Minibinder variants against a MarR family transcriptional regulator

Target, a DNA-binding MarR family regulator: MSNDICTCSPLRRLTRKITVIYDHHLQPNGLTITQYSLISRIGRSGPVANIGLATDMGMDRSTLSRALKPLIAAGWIETVDLPAEEHLDKRSFALQLTAAGRKKLDEARPNWRRAQDEIDSQLGPRLAGELTEMINDAYGKLQDI

Starting binder, 72 residues: SDYEDLEEMSVEELIAEANRLIAEYKLSAKLQAVLDQLKANFEAYEMTEEEKRRALINLAEWYRAIAEKKAQ

Co-folded model of the target and the binder:
Amino acid sequence: MSNDICTCSPLRRLTRKITVIYDHHLQPNGLTITQYSLISRIGRSGPVANIGLATDMGMDRSTLSRALKPLIAAGWIETVDLPAEEHLDKRSFALQLTAAGRKKLDEARPNWRRAQDEIDSQLGPRLAGELTEMINDAYGKLQDI
Amino acid sequence: SDYEDLEEMSVEELIAEANRLIAEYKLSAKLQAVLDQLKANFEAYEMTEEEKRRALINLAEWYRAIAEKKAQ
């Protein structure tokens, strides 16, 4: 059984299960975990150029752009207004949270914490720590194509 | 790469590099404000040293690309 299963299938199964837990706890905030993660990363590490954010999130630029649209439309994320000579190209821009976005992040963080605590509790601290470490190590070792 | 040296810099060195780029290439007040806001976030969100470094490396790479364009 295990020698016929690719790495992708069990990873996707686990991701789906964890995602259900995060989304359940974030439901009162009207956010998915993907949306929370973007808002949180921009809030903590921003203002940030879109290319740097895409790299940090492991997303290509088109996937990031599509994920950002509803968050910008909601008024939580905005582009940084730069002089024309400081634009690298038409697809290059910087992002930051609006005041409403910072408020949204702060309101959602306790629910995110509850989701994370539930996951950690179910896995136990040893497995939770080992899993995260192994995922980060594996991600770092795999080369981009 | 052109940015290998950034990976070896401390938080303090990366801030100095961003400030150097602003001064040397006369980057706008808007880009100065970007750096200032990022630094404010370090305390507001209790960022780890590695989180700070990663954010500053991304910012310095971005500033270098802008500076390079302005020098053309």

The site centers on target residues G43 to A49, where a helix runs into a loop, and a second target loop, D81 to L88. Binder helix 3 lies along target R44, S45 and P47, while helix 4 reaches target A49, L82, E86 and L88. All structures here are computed, and every gain, loss or tie is likewise an estimate rather than a measurement. Each variant puts two substitutions into the incumbent, the best binder so far.

1. M47W with W62V vs. the incumbent: predicted to be much weaker. Binder M47, in a loop, rests against target R44, and W62 on helix 4 covers target A49, L82 and A94. The variant has no reliable pose. Valine is probably too small to cover that nonpolar patch, although the new tryptophan may also contribute.

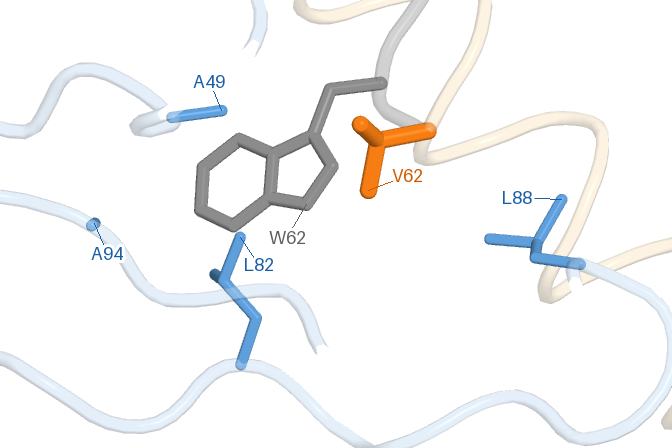
W62V beside target A49, L82, L88 and A94, with the old side chain gray, the new one orange and target residues blue. Only one of the repeated predictions is pictured each time, with dashes for its possible hydrogen bonds; a bond that most other predictions lack is treated as absent in the text.

2. V34P with I66L. Predicted outcome: loss of affinity. Proline on helix 3 still meets target P47, but it lacks the amide hydrogen a helix needs. Leucine on helix 4 keeps target L88 and gives up E86. Binder S28 and L31 also lose contacts with target E86, and Q37 leaves target P47. New contacts from binder N58 and W62 apparently do not compensate.

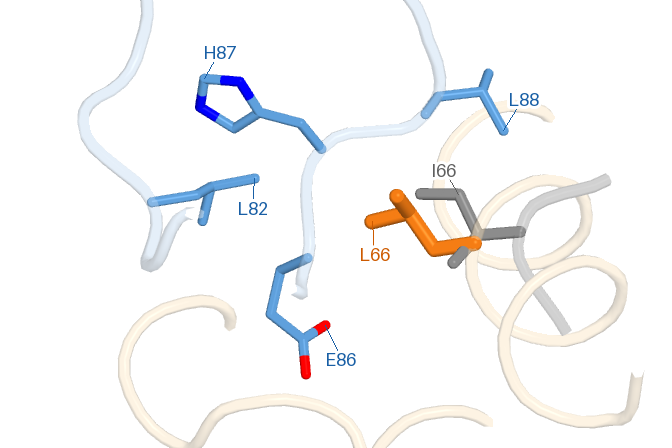
I66L with target L82, E86, H87 and L88.

3. V34F with L38P is predicted to be unfavorable for binding. In the incumbent, these helix 3 positions lie against target P47 and S45, respectively. The variant cannot be placed with confidence. A mid-helix proline is a plausible cause, but the phenylalanine's effect cannot be read separately.

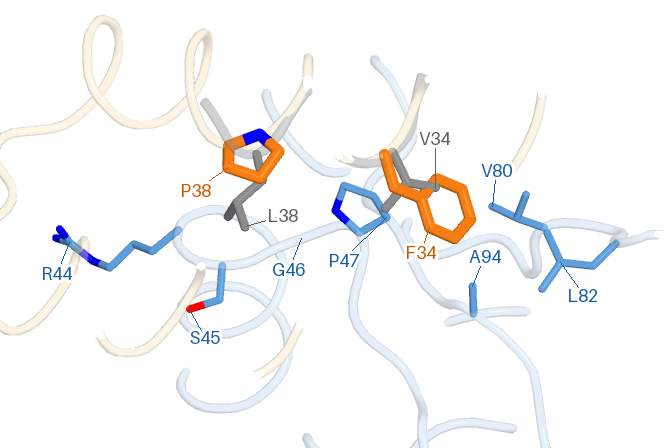
V34F and L38P with target R44, S45, G46, P47, V80, L82 and A94.

4. A44S with L59K vs. the incumbent: stronger, by prediction. Binder position 44 on helix 3 makes no lasting target contact as either residue. L59 on helix 4 makes none either, whereas K59 hydrogen-bonds to the backbone of target S45 and P47. A long side chain ending in an amine suits the carbonyls where a helix ends, so lysine is the likelier source of the gain. Both substitutions are carried forward.

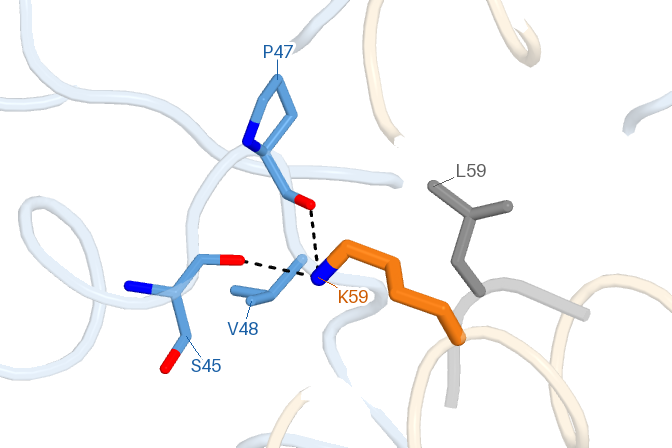
L59K with target S45, P47 and V48.

5. L27K with A65G. Predicted outcome: a large loss of affinity. Binder L27, in a loop, only grazes target E86, and A65 on helix 4 sits against target L88. A lysine near E86 could in principle form a salt bridge, but no dependable pose emerges. Glycine removes the contacting methyl group and may loosen the helix.

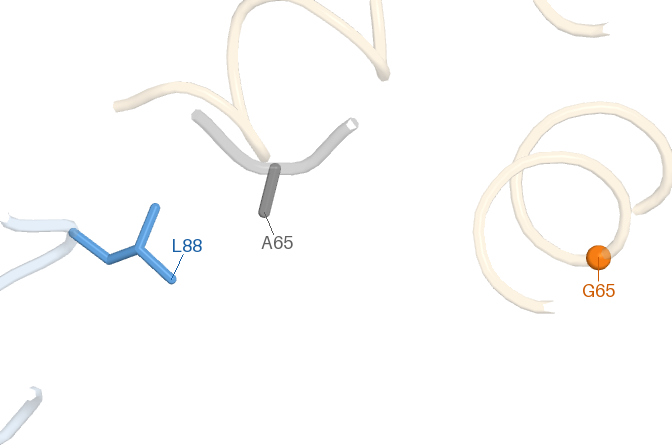
A65G near target L88, with the variant overlaid on the incumbent's pose.

6. K30A with M47Y is predicted to be roughly neutral for binding. Binder K30 on helix 3 makes a salt bridge to target D81, hydrogen-bonds to its backbone and leans on L82; alanine only brushes that loop. Y47 replaces a glancing methionine contact with packing on target R44 and hydrogen bonds to the G43 and R44 backbone. Binder N41 loses its bonds to those same residues, L38 leaves target S45, and Y45 gains target R102. Gains and losses may cancel, and the incumbent stays.

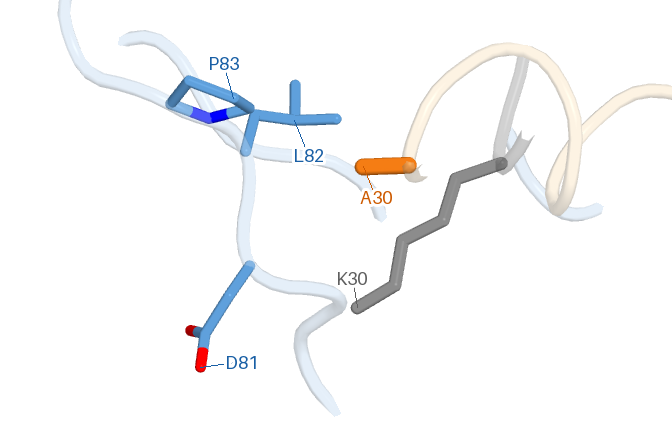
K30A with target D81, L82 and P83.

7. N41D with W62Y vs. the incumbent: much weaker in the prediction. Binder N41 on helix 3 hydrogen-bonds to the backbone of target G43 and R44, and W62 covers target V48, A49, L82 and A94. The model finds no convincing pose. Aspartate cannot donate hydrogen bonds to carbonyls as asparagine does, and tyrosine is smaller and more polar than tryptophan. Either could be responsible.

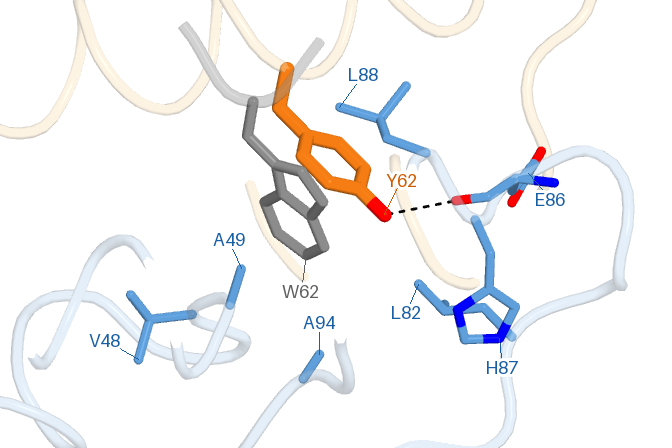
W62Y with target V48, A49, L82, E86, H87, L88 and A94.

8. S28R with W62N. Predicted outcome: a steep drop in affinity. Binder S28, in the loop before helix 3, touches target P83 and bonds to E86 through both backbone and side chain. The variant's placement is uncertain. Arginine complements E86 in charge but may not reproduce serine's short-range geometry, and a small polar asparagine seems ill suited to the nonpolar patch beneath W62.

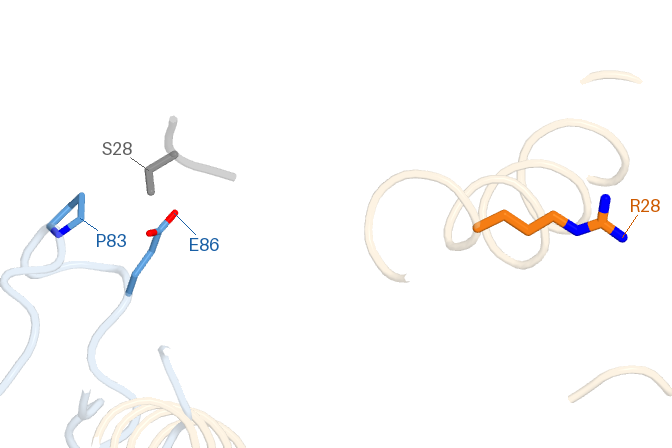
S28R near target P83 and E86, with the variant superimposed on the incumbent's pose.

9. S28G with K59M is predicted to be highly unfavorable for binding. Glycine removes the hydroxyl that bonds to target E86. Methionine has roughly lysine's reach but no amine for the backbone of target S45 and P47. No pose is trustworthy, plausibly because hydrogen bonds to two separate parts of the site go at once.

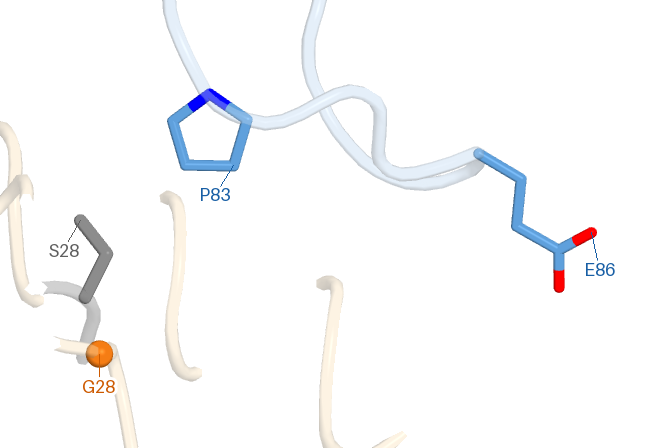
S28G with target P83 and E86.

10. K30R with A65L vs. the incumbent: predicted to be weaker. Arginine keeps the bond to the target D81 backbone and the contact with L82, but loses the salt bridge and packing with D81 despite its positive charge. Leucine meets target L88, as alanine does, and finds no new partner. Losing the same salt bridge is compatible with a tie in variant 6, so the contacts leave the cause unsettled.

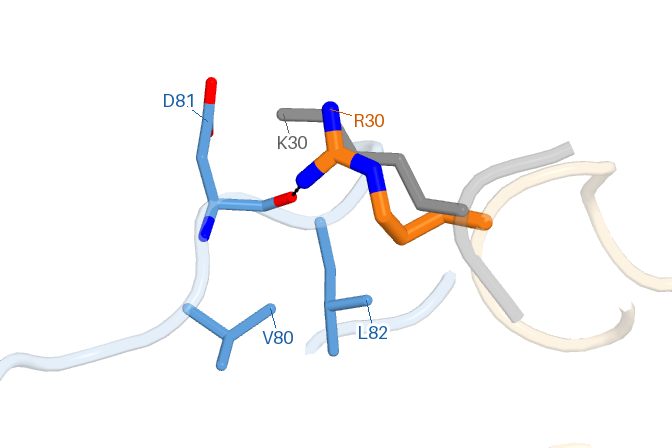
K30R with target V80, D81 and L82.

11. L27W with Y45H. Predicted outcome: a large loss of affinity. Binder Y45 on helix 3 lies across target G43, R44 and L105, while L27 scarcely reaches target E86. The variant has no well-defined pose. Histidine's smaller, more polar ring may fit the tyrosine's surface poorly, and the bulky tryptophan could disturb the binder loop.

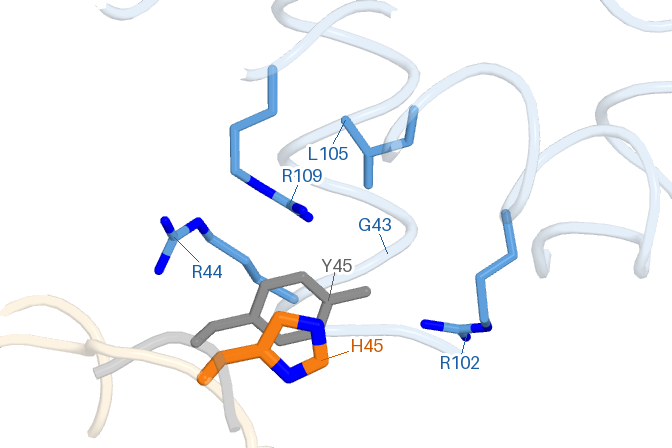
Y45H with target G43, R44, R102, L105 and R109.

12. Y45I with W62I is expected to be highly unfavorable for binding. The two binder aromatics cover separate target patches, around R44 and L105 and around A49 and L82. With isoleucine at both, the model cannot settle on a pose. This suggests that hydrophobicity alone is insufficient and that at least one patch needs a broad ring.

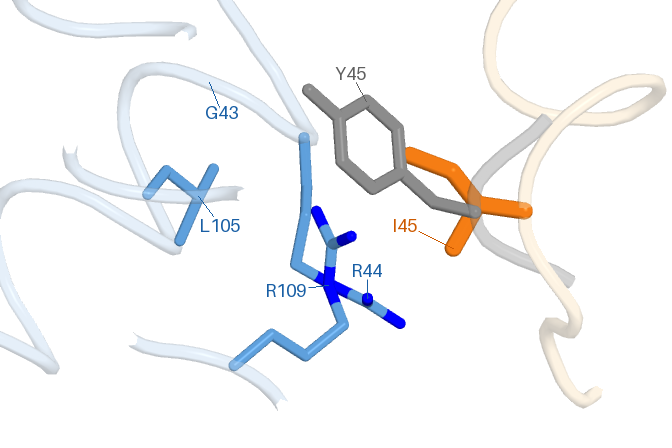
Y45I near target G43, R44, L105 and R109, with the variant laid over the incumbent's pose.

13. V34F with A60V vs. the incumbent: predicted to be stronger. Binder V34 reaches only target P47, whereas F34 extends to V80, L82 and A94 as well. Position 60 on helix 4 has no steady target contact before or after. Binder K30 gains target V80, S44 hydrogen-bonds to target R102 through backbone and side chain, and S28 leaves target P83. The ring filling a nonpolar hollow is the likely explanation, which also points to L38P as the problem in variant 3. Both substitutions are carried forward.

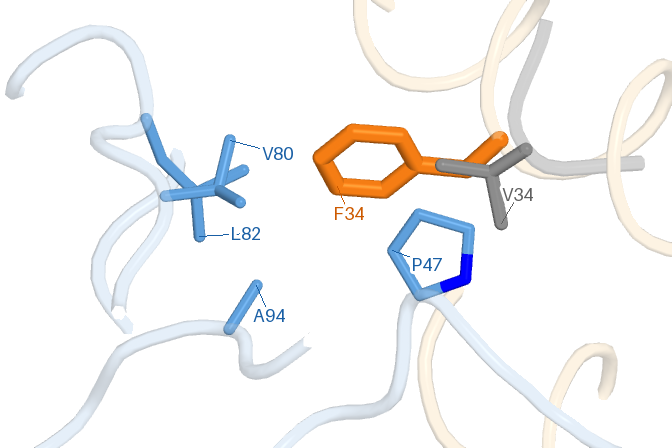
V34F with target P47, V80, L82 and A94.

14. F34T with I66V. Predicted outcome: loss of affinity. Threonine retains only target P47, and the shorter valine keeps target E86 but loses L88. Binder S28 regains target P83, while the K30 contact with target V80 and the S44 bonds to target R102 disappear. This largely reverses the preceding contact changes, consistent with a preference for a large side chain at binder position 34.

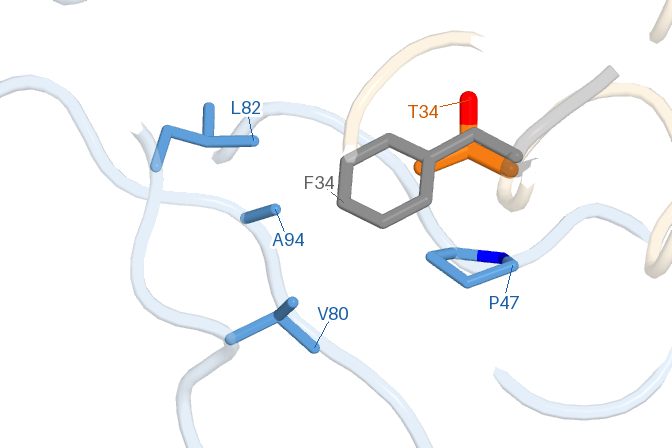
F34T with target P47, V80, L82 and A94.

15. S44P with M47S is predicted to be very unfavorable for binding. Proline drops the hydrogen bonds to target R102, and serine barely reaches target R44, where methionine packs. Binder N41 also loses its packing on target R44 and its bonds to the R44 and G46 backbone. Proline may distort this end of helix 3, spreading the damage beyond the substituted positions.

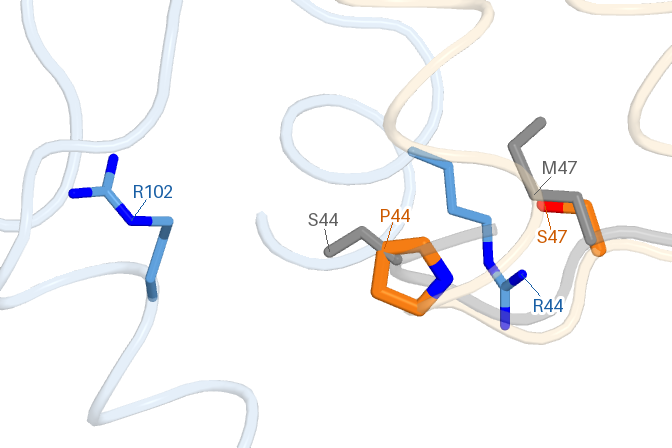
S44P and M47S with target R44 and R102.

16. M47L with A55G vs. the incumbent: far weaker, as modelled. Binder M47 contacts target R44, and A55 on helix 4 contacts target S45. No reliable pose remains. Glycine removes a methyl group and may destabilize the helix that carries K59 and W62, although branched leucine could also fit less well than methionine.

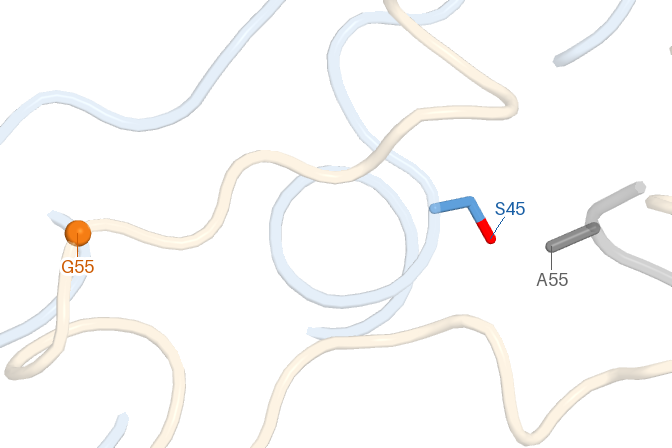
A55G near target S45, with the variant overlaid on the incumbent's pose.

17. N58D with A65P. Predicted outcome: reduced affinity. Binder N58 on helix 4 only skims target D56, and aspartate instead skims target V48 and G52. P65 still touches target L88, but the distant bonds from binder S44 to target R102 are lost. Helix strain from proline or repulsion from target D56 could contribute; the local contacts explain little.

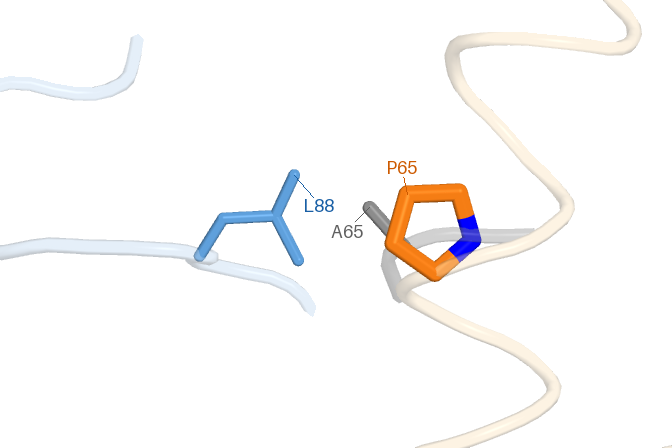
A65P with target L88.

18. Y45W with K59L is predicted to be strongly unfavorable for binding. Tryptophan keeps tyrosine's contacts, adds target L97 and hydrogen-bonds to the target G43 backbone. Leucine forfeits the bonds to target S45 and P47. Binder S28, L31 and N58 pick up packing, but S44 loses target R102 and W62 loses target V48. The added packing apparently cannot replace the lost hydrogen bonds. Together with variants 4 and 9, this supports lysine at position 59, though tryptophan is not cleared of a role.

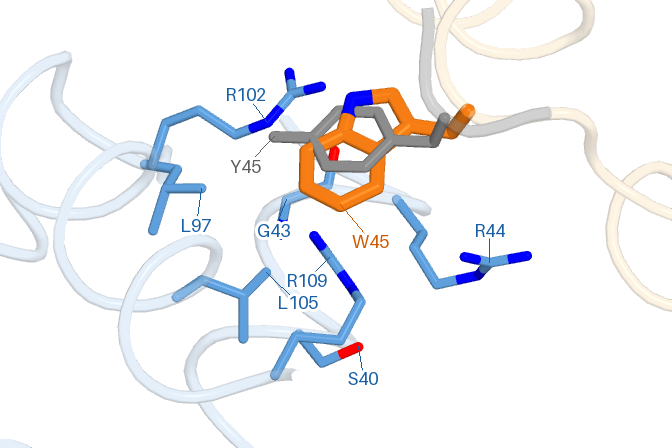
Y45W with target S40, G43, R44, L97, R102, L105 and R109.

The best design overall is variant 13, carrying V34F, A44S, L59K and A60V. It is predicted to bind far better than the start, with a confidently modelled interface.

Final binder: SDYEDLEEMSVEELIAEANRLIAEYKLSAKLQAFLDQLKANFESYEMTEEEKRRALINKVEWYRAIAEKKAQ

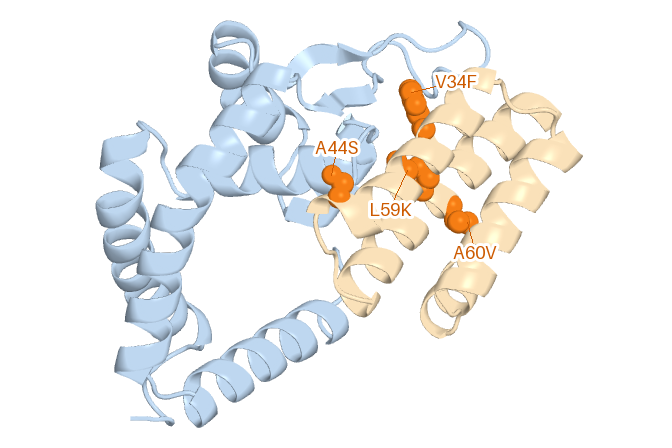
The final complex, with the target pale blue, the binder pale orange and side chains that differ from the start as orange spheres.

Because substitutions come in pairs, preferences at single positions remain inferences. The predictions favor large aromatics on the target's nonpolar surfaces: binder F34 against target P47, V80, L82 and A94, W62 against target V48, A49 and L82, and Y45 against target G43, R44, R102 and L105. They also favor hydrogen-bond donors facing the target backbone from G43 to P47, supplied by binder N41 and K59.

Around that core, the favored design has binder S28 and K70 pairing with target E86, and S44 with target R102. Small alanines at binder 55 and 65 fit against target S45 and L88, and I66 spans target E86 and L88. Binder positions 30 and 47 appear to allow some exchange, at least as the alanine and tyrosine pair. The predictions argue against proline or glycine in the contacting helices, smaller replacements for the aromatics, and removal of the donors at binder 41 and 59.